The target is a dinitrogenase iron-molybdenum cofactor biosynthesis domain-containing protein from Halanaerobium.

Target sequence: MKLIIPAVGASNFETEIHENFGRANYFAVINCENNQIKFVNNTAANKSSGAGVGAAQLCADQNADAVAAYHFGPKAYEALKAAGIELLDLKEQKLIKEAFNDYQAGNLTEAEAGPGGHF

Starting antibody Fv, numbered sequentially along each chain: VH: QVQLVQSGAEVKKPGSSVKVSCKASGGTISDVYFSWVRQAPGQGLEYLGEVDLESGTANYNKKFKGRVTITADKSTSTAYMELSSLRSEDTAVYYCARHYEDEETSQILLQYWGQGTMVTVSS VL: DVVMTQSPLSLPVTLGQPASISCRSSQSLVRGPSYALLNWFQQRPGQSPRRLIYKLSNRDSGVPDRFSGSGSGTDFTLKISRVEAEDVGVYYCMQSLKLPLTFGQGTKLEIK

Co-folded model of the target and the binder:
Amino acid sequence: MKLIIPAVGASNFETEIHENFGRANYFAVINCENNQIKFVNNTAANKSSGAGVGAAQLCADQNADAVAAYHFGPKAYEALKAAGIELLDLKEQKLIKEAFNDYQAGNLTEAEAGPGGHF
Amino acid sequence: QVQLVQSGAEVKKPGSSVKVSCKASGGTISDVYFSWVRQAPGQGLEYLGEVDLESGTANYNKKFKGRVTITADKSTSTAYMELSSLRSEDTAVYYCARHYEDEETSQILLQYWGQGTMVTVSS
Amino acid sequence: DVVMTQSPLSLPVTLGQPASISCRSSQSLVRGPSYALLNWFQQRPGQSPRRLIYKLSNRDSGVPDRFSGSGSGTDFTLKISRVEAEDVGVYYCMQSLKLPLTFGQGTKLEIK
């Protein structure tokens, strides 16, 4: 089980969650079986358009089972769903650790596509 | 400078349909959504739905399901809203509004508004 | 749908005095520790709506700093520190968390 969370930086579980899925600087990639975390650069973040679809492709390339974020734009939502990835809402969580703990506890709800526009 | 220019006022009979256009000029045309919002006389604002200019994919307020169709023509940067089976309570000013992704923000909803199109439904 | 409830619906104010408009949502609009998906619009008489504030407290370009947005959870406030004659109009809150986008009923600001 791999969980991906958009991240402001690339340090550890105390890293802050990025408010933008498609424009996040990094993705935290968490192996939920051994609690290992790694970070990948979001190469789609600087695209003039299509950043959400590009970010979704990066998550699929990492073999993500789930992605948790504050919201998903409709294009990112459709791309992640087409890849068979579970989409989960974050609300008040600030740190990756908090989102990961809520995921493990089954406390995250399924995301819906956000109102128009990317991310 | 984004400008949204809507088609002119319409007077319609109950049971007919109306199609309102909204043409955008200025700004970028990629990653653009057009939204439709209406306002009955003396009333508040009500969202109808939106369309992605690039793909033509639309989302609708379920309150209007089956009566509203929202489309886009990418080549002219124009969105259309068609409302069918008109009733007197559909008398309203119909606004288009638009947003696009800002490089530094993920969501800039309803940033630019058209001038509005008055649709009057009367017997 | 997310229900948005504004109060008051009518707000007579003396020029130069502060004004405050409340907006309540039927579910939390919080997304992250420091913002919510709550927006404010102004509609002057005879004009199209104009966005004033997005994502809780961010003023749009050209909006005077006498306008400020605040709130948390389900309770939100638009404040005008000193009302000017040009502030007459109807103010709407709007949630942008879920489709359909939903607006409050509007608050009509008038000069006494």

Every structure and binding outcome described here comes from computational prediction, not from measurement.

The first step is heavy-chain p.Ser106Asp, in CDR-H3. The starting antibody has no reliable placement on the target, so the serine has no assignable partners. Computed binding stays about level, and the start remains the current lead. The aspartate only grazes target Asn20, probably too little to anchor the loop.

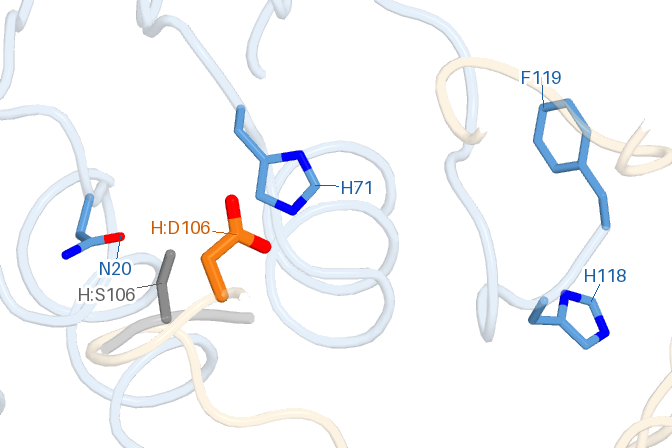
Heavy-chain p.Ser106Asp, with the old side chain gray, the new one orange, and target Asn20, His71, His118 and Phe119 blue. The close-ups each come from a single predicted structure, whose polar contacts are dashed; the text follows the consensus of the predictions, so the two can differ.

Next comes light-chain p.Arg31Tyr + p.Pro33Asn, at CDR-L1 positions whose contacts are likewise undefined. The pair is predicted to impair binding and is dropped. The complex remains uncertain, so contacts cannot explain the loss.

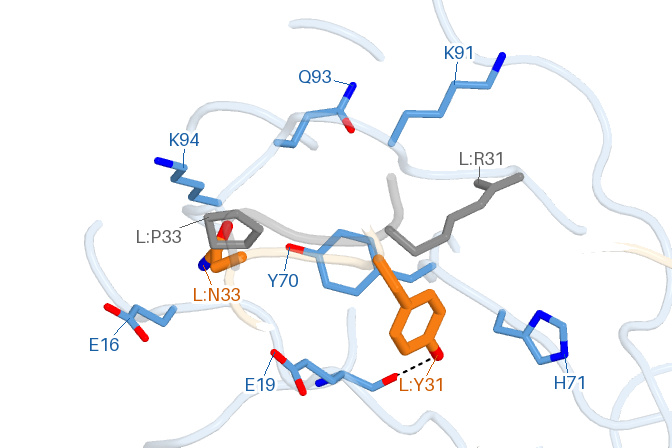
Light-chain p.Arg31Tyr + p.Pro33Asn with target Glu19, Tyr70, Lys91 and Lys94.

Light-chain p.Gly32Glu + p.Pro33Thr alters the same unplaced loop. Computed binding goes down, again without a dependable pose. Glycine and proline strongly influence backbone shape, so replacing them may disturb a useful turn.

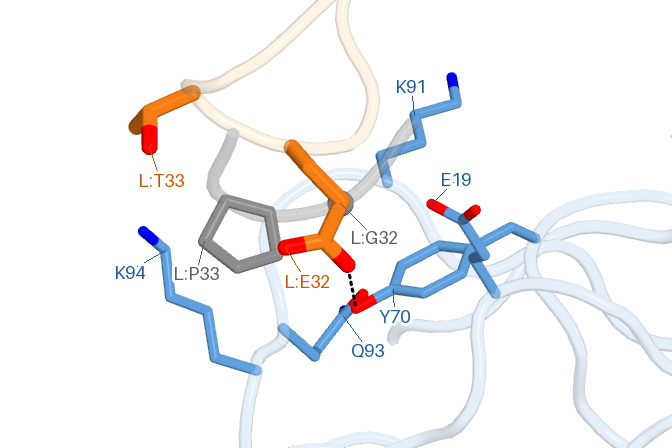
Light-chain p.Gly32Glu + p.Pro33Thr with target Tyr70, Lys91 and Lys94.

Still on the starting design, light-chain p.Arg31Leu replaces the arginine alone. This variant is predicted to bind worse. No clear interface emerges, but the result suggests that leucine lacks something arginine offers, perhaps charge or reach.

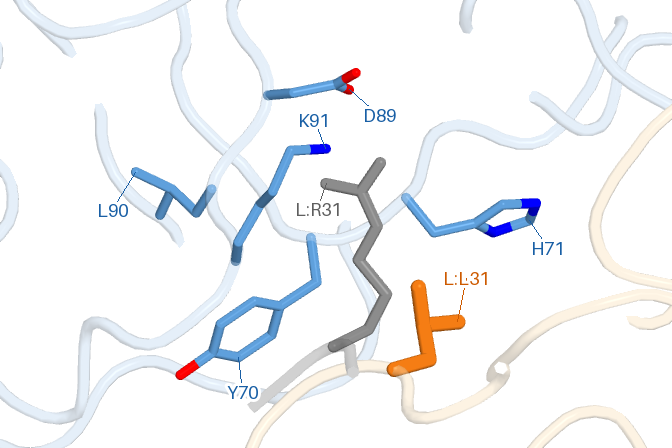
Light-chain p.Arg31Leu with target Tyr70, Asp89 and Leu90.

Heavy-chain p.Ser106Arg + light-chain p.Gly32Asp puts charges at two positions without established partners. It is expected to hurt, and the start is retained. Docking stays unresolved, and neither substitution can be blamed individually.

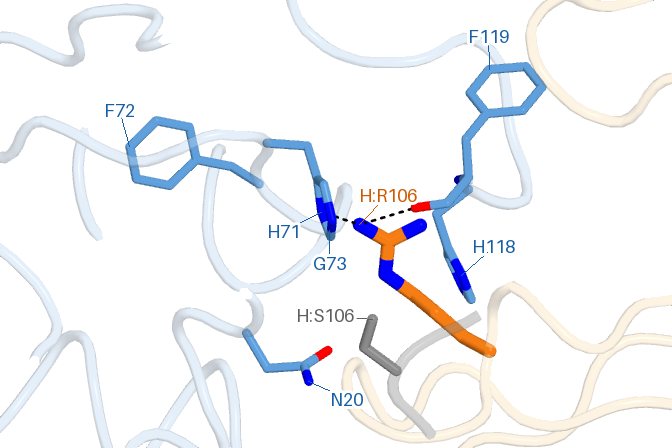
Heavy-chain p.Ser106Arg with target Asn20, His71 and Phe119.

Heavy-chain p.Ser30Asp + light-chain p.Tyr35Leu changes CDR-H1 and CDR-L1, again with no known contacts beforehand. Computed binding goes up, making this the current lead. The antibody now has a defined pose, in which light-chain Leu35 rests against target Glu19 while heavy-chain Asp30 has no lasting partner. The smaller leucine may let its loop settle, although the step cannot separate the two effects.

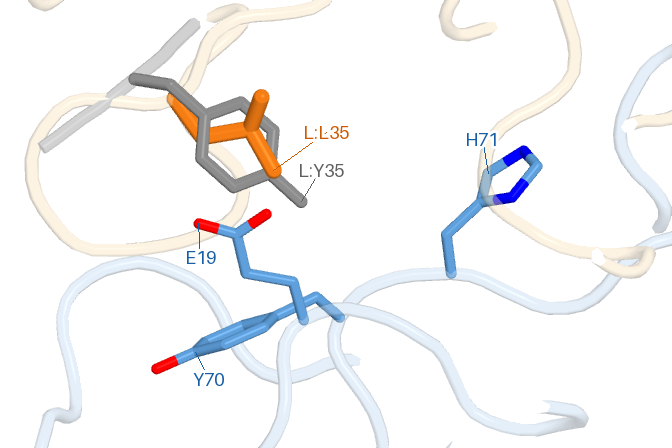
Light-chain p.Tyr35Leu with target Glu19, Tyr70 and His71.

Heavy-chain p.Ser106Asp returns on this background, where the serine hydrogen-bonds to target Asn20. Predicted binding is essentially unchanged, so serine stays. Aspartate merely brushes target Asn20 and His118, suggesting that the hydrogen bond contributes little.

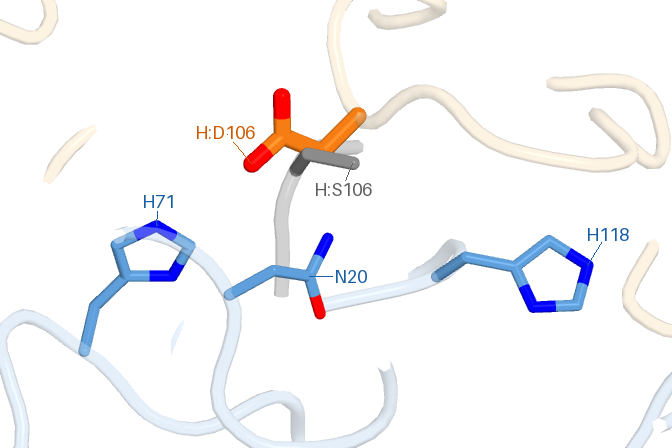
Heavy-chain p.Ser106Asp with target Asn20, His71 and His118.

In heavy-chain p.Glu103Thr + light-chain p.Ser96Leu, the outgoing CDR-H3 glutamate lies against target Arg23, and the CDR-L3 serine skims target Pro115. Computed binding holds steady, and the pair is not adopted. Threonine lightly touches Arg23, as leucine does target Pro115 and Phe119. The antibody shifts, gaining a hydrogen bond from heavy-chain Asp31 to the target Gly50 backbone but parting light-chain Pro33 from target Tyr70. These changes may cancel.

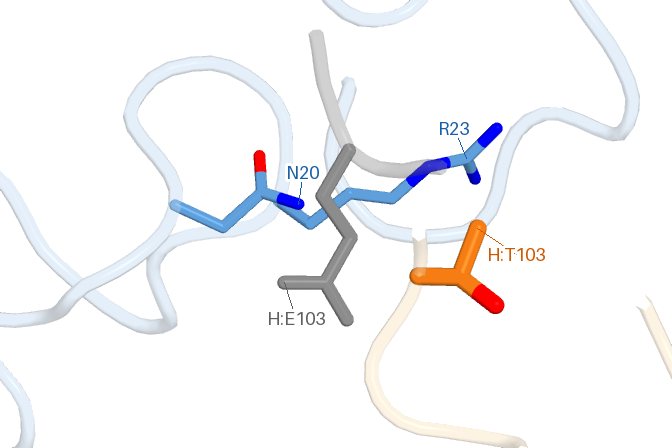
Heavy-chain p.Glu103Thr with target Asn20 and Arg23, the old binder overlaid on the new pose.

Heavy-chain p.Glu101Asp shortens a CDR-H3 side chain that contacts target Gly117 and His118. The variant is predicted to bind about equally well, and the current lead stands. Aspartate meets target Pro74 instead, and heavy-chain Glu103 hydrogen-bonds to the target Ala76 backbone, while light-chain Leu35 leaves target Glu19. The exchange appears even.

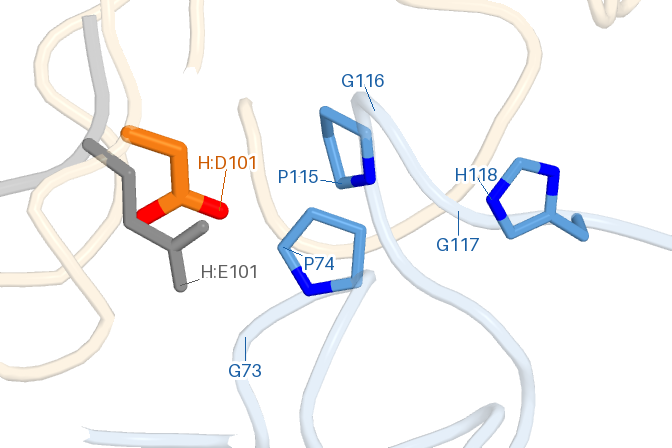
Heavy-chain p.Glu101Asp with target Pro74, Gly117 and His118.

Heavy-chain p.Glu101Gly + light-chain p.Arg31Asp removes that same glutamate, along with an arginine that lies against target Tyr70, hydrogen-bonds to its backbone and forms a salt bridge with target Asp89. Computed binding scarcely moves, and neither substitution is kept. In a shifted pose, the glycine grazes target Pro74 and the aspartate hydrogen-bonds to target His71. Heavy-chain Glu103 gains hydrogen bonds to the target backbone at Gly22 and Gly73, so rearrangement may offset the lost contacts.

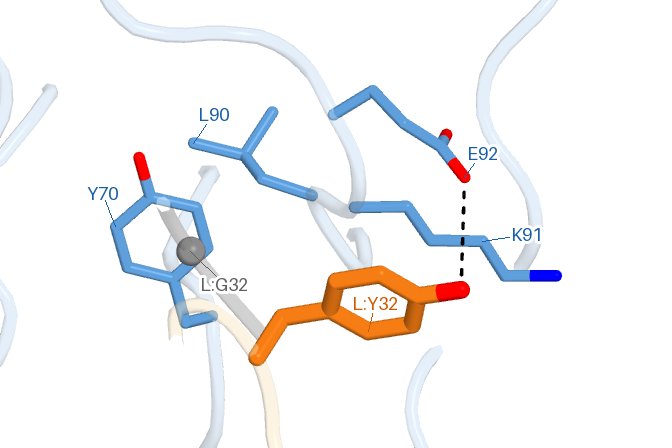
Light-chain p.Gly32Tyr with target Tyr70, Leu90 and Lys91.

That step is preceded, on the same current lead, by heavy-chain p.Asp102Arg + light-chain p.Gly32Tyr. Here the aspartate skims target His118, and the glycine shares a backbone hydrogen bond with target Lys91. Computed binding goes down and the defined pose disappears, so the pair is dropped. Either the charge reversal or added bulk in the turn could be responsible.

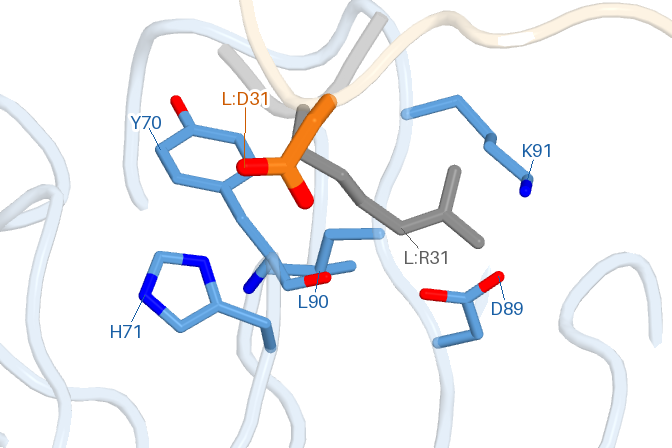
Light-chain p.Arg31Asp with target Tyr70, His71 and Asp89.

Heavy-chain p.Ile108Gly removes a CDR-H3 side chain with no persistent target contact. It is predicted to improve binding and is carried forward. Glycine has no partner either, but the pose moves: heavy-chain Asp31 hydrogen-bonds to target Ser49, and heavy-chain Glu103 engages target Asn20 and Gly22, while light-chain Leu35 loses target Glu19. The benefit is probably indirect, through greater loop freedom.

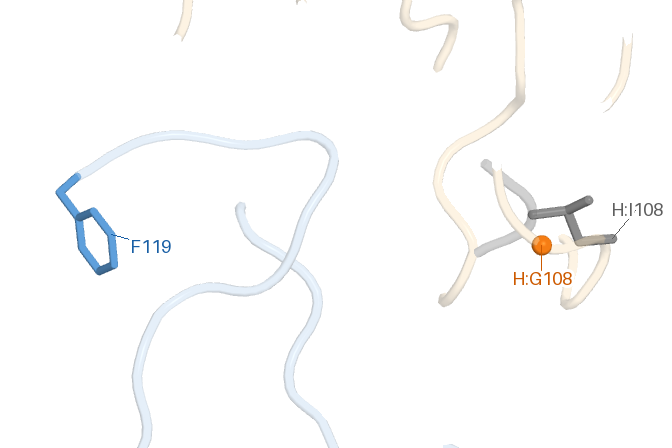
Heavy-chain p.Ile108Gly with target Phe119.

Light-chain p.Leu37Phe enlarges a CDR-L1 residue that only just reaches target His71. The substitution is expected to help and joins the current lead. Phenylalanine sits against the histidine, plausibly because its broad ring fills a gap. Heavy-chain Glu101 gains a hydrogen bond to the target Lys75 backbone, and light-chain Arg31 switches its backbone partner from target Tyr70 to Leu90, although the bond to target Ser49 is lost.

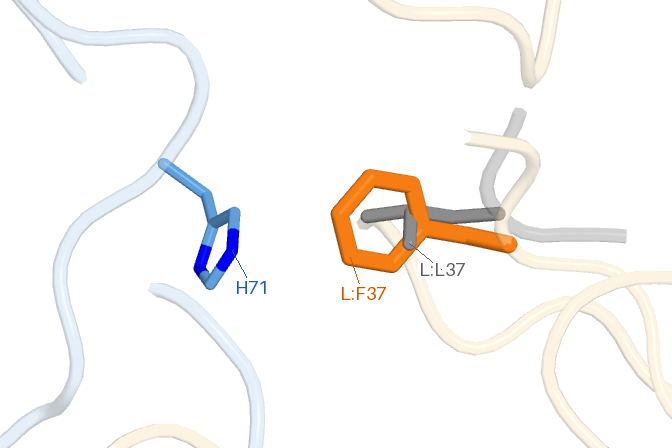
Light-chain p.Leu37Phe with target His71.

Heavy-chain p.Glu101Asp is tried again, now that the glutamate lies along target Gly73, Pro74 and Lys75 and bonds to the Lys75 backbone. This time it is predicted to bind worse, so glutamate stays. Aspartate contacts target Gly117 instead, probably lacking the reach this pose requires. A substitution tolerated in one background can be costly in another.

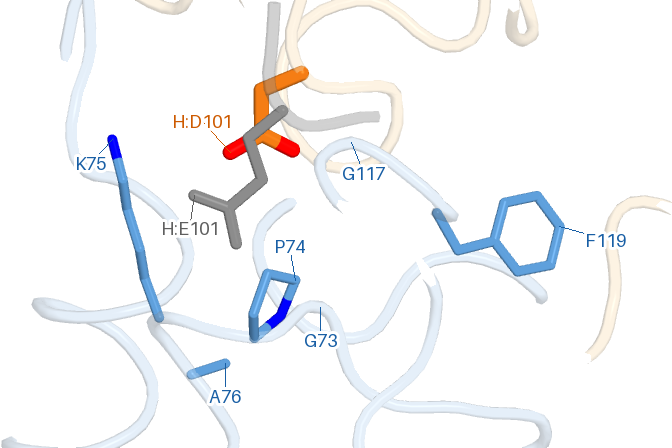
Heavy-chain p.Glu101Asp with target Gly73, Pro74, Lys75 and Gly117.

Heavy-chain p.Tyr33Glu + light-chain p.Phe37Asn replaces two aromatic residues. The CDR-H1 tyrosine covers target Pro74, Gly116 and Gly117 and hydrogen-bonds to the Gly116 backbone, while the phenylalanine meets target His71. Computed binding goes down sharply, and both rings are retained. In the altered pose, the glutamate keeps only its packing against Gly116, and the asparagine has no stable partner. Lost aromatic surface is a likely cause, though each ring's share is unknown.

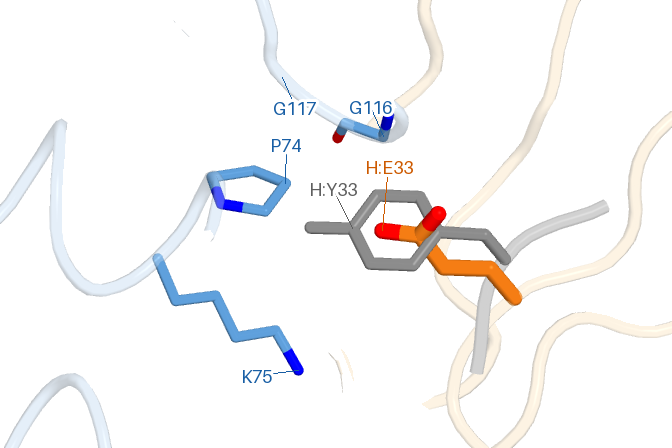
Heavy-chain p.Tyr33Glu with target Pro74, Gly116 and Gly117.

Light-chain p.Gly32Gln + p.Leu35Arg changes the glycine bonded to the target Lys91 backbone and the leucine that again lies against target Glu19. The pair is predicted to impair binding greatly and is discarded. Glutamine preserves the backbone bond and touches target Tyr70, and arginine forms a salt bridge with Glu19. However, the antibody moves, and the heavy chain loses its Asp31 salt bridge to target Lys75 and its Tyr33 hydrogen bond to target Gly116. Attractive local contacts seem to come at a greater cost elsewhere.

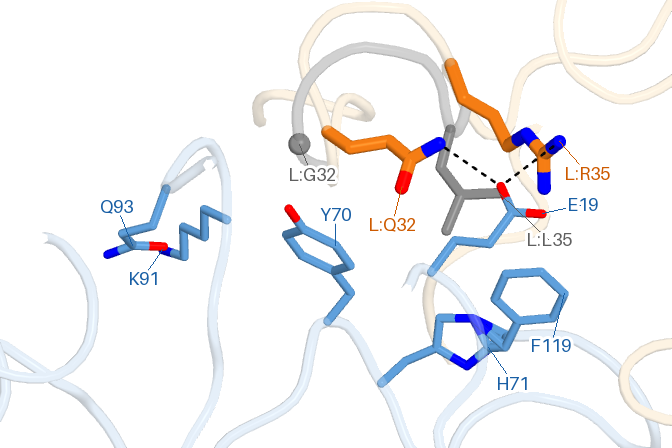
Light-chain p.Gly32Gln + p.Leu35Arg with target Glu19, Tyr70 and Lys91.

Heavy-chain p.Thr57Lys + p.Gln107Gly replaces a CDR-H2 threonine touching target His118 and a CDR-H3 glutamine with no regular partner. Computed binding goes up, and this becomes the current lead. The pose shifts, with lysine forming a salt bridge to target Glu78 and heavy-chain Asp102 another to target Arg23. Heavy-chain His99 takes over from Tyr33 in bonding to target Gly116. Charge pairing and loop flexibility may both contribute.

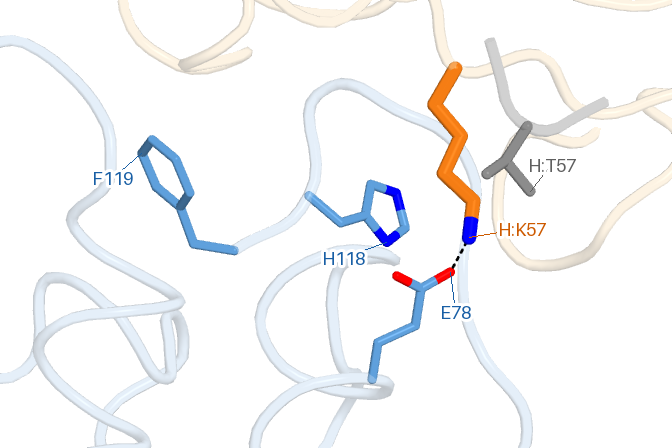
Heavy-chain p.Thr57Lys with target Glu78, His118 and Phe119.

This design is the best overall and is predicted to bind far better than the start, with a confidently modelled interface. It carries heavy-chain p.Ser30Asp + p.Thr57Lys + p.Gln107Gly + p.Ile108Gly and light-chain p.Tyr35Leu + p.Leu37Phe.

Final sequence: VH: QVQLVQSGAEVKKPGSSVKVSCKASGGTIDDVYFSWVRQAPGQGLEYLGEVDLESGKANYNKKFKGRVTITADKSTSTAYMELSSLRSEDTAVYYCARHYEDEETSGGLLQYWGQGTMVTVSS VL: DVVMTQSPLSLPVTLGQPASISCRSSQSLVRGPSLAFLNWFQQRPGQSPRRLIYKLSNRDSGVPDRFSGSGSGTDFTLKISRVEAEDVGVYYCMQSLKLPLTFGQGTKLEIK

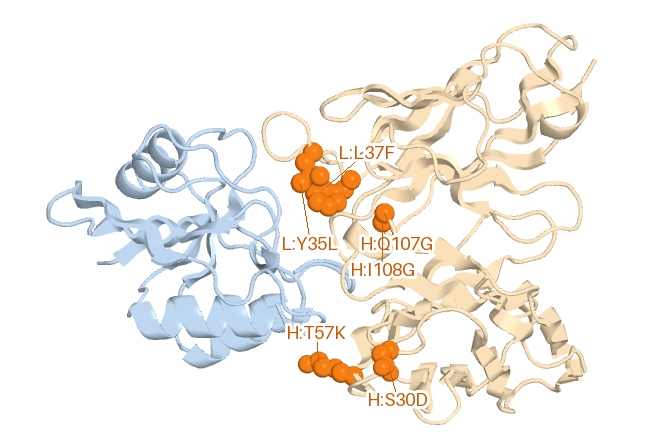
The final complex, with the target pale blue, the binder pale orange and side chains that differ from the start as orange spheres.

For this target, the predictions favor aromatic and nonpolar packing against its loops: light-chain Phe37 on target His71 and His118, heavy-chain Tyr33 on target Gly116, and binder leucines around target Pro115. They also favor complementary charges, with heavy-chain Asp52 and Glu101 facing target Lys75, heavy-chain Asp102 facing target Arg23, heavy-chain Lys57 facing target Glu78, and light-chain Arg31 facing target Asp89. Glycine suits heavy-chain position 108, and possibly 107.

The predictions argue against exchanging both rings for polar residues, shortening heavy-chain Glu101 once it reaches target Lys75, or adding a salt bridge that displaces the wider interface. Light-chain Gly32 is best left alone, since every variant replacing it is predicted to bind worse, although each also carries a second substitution.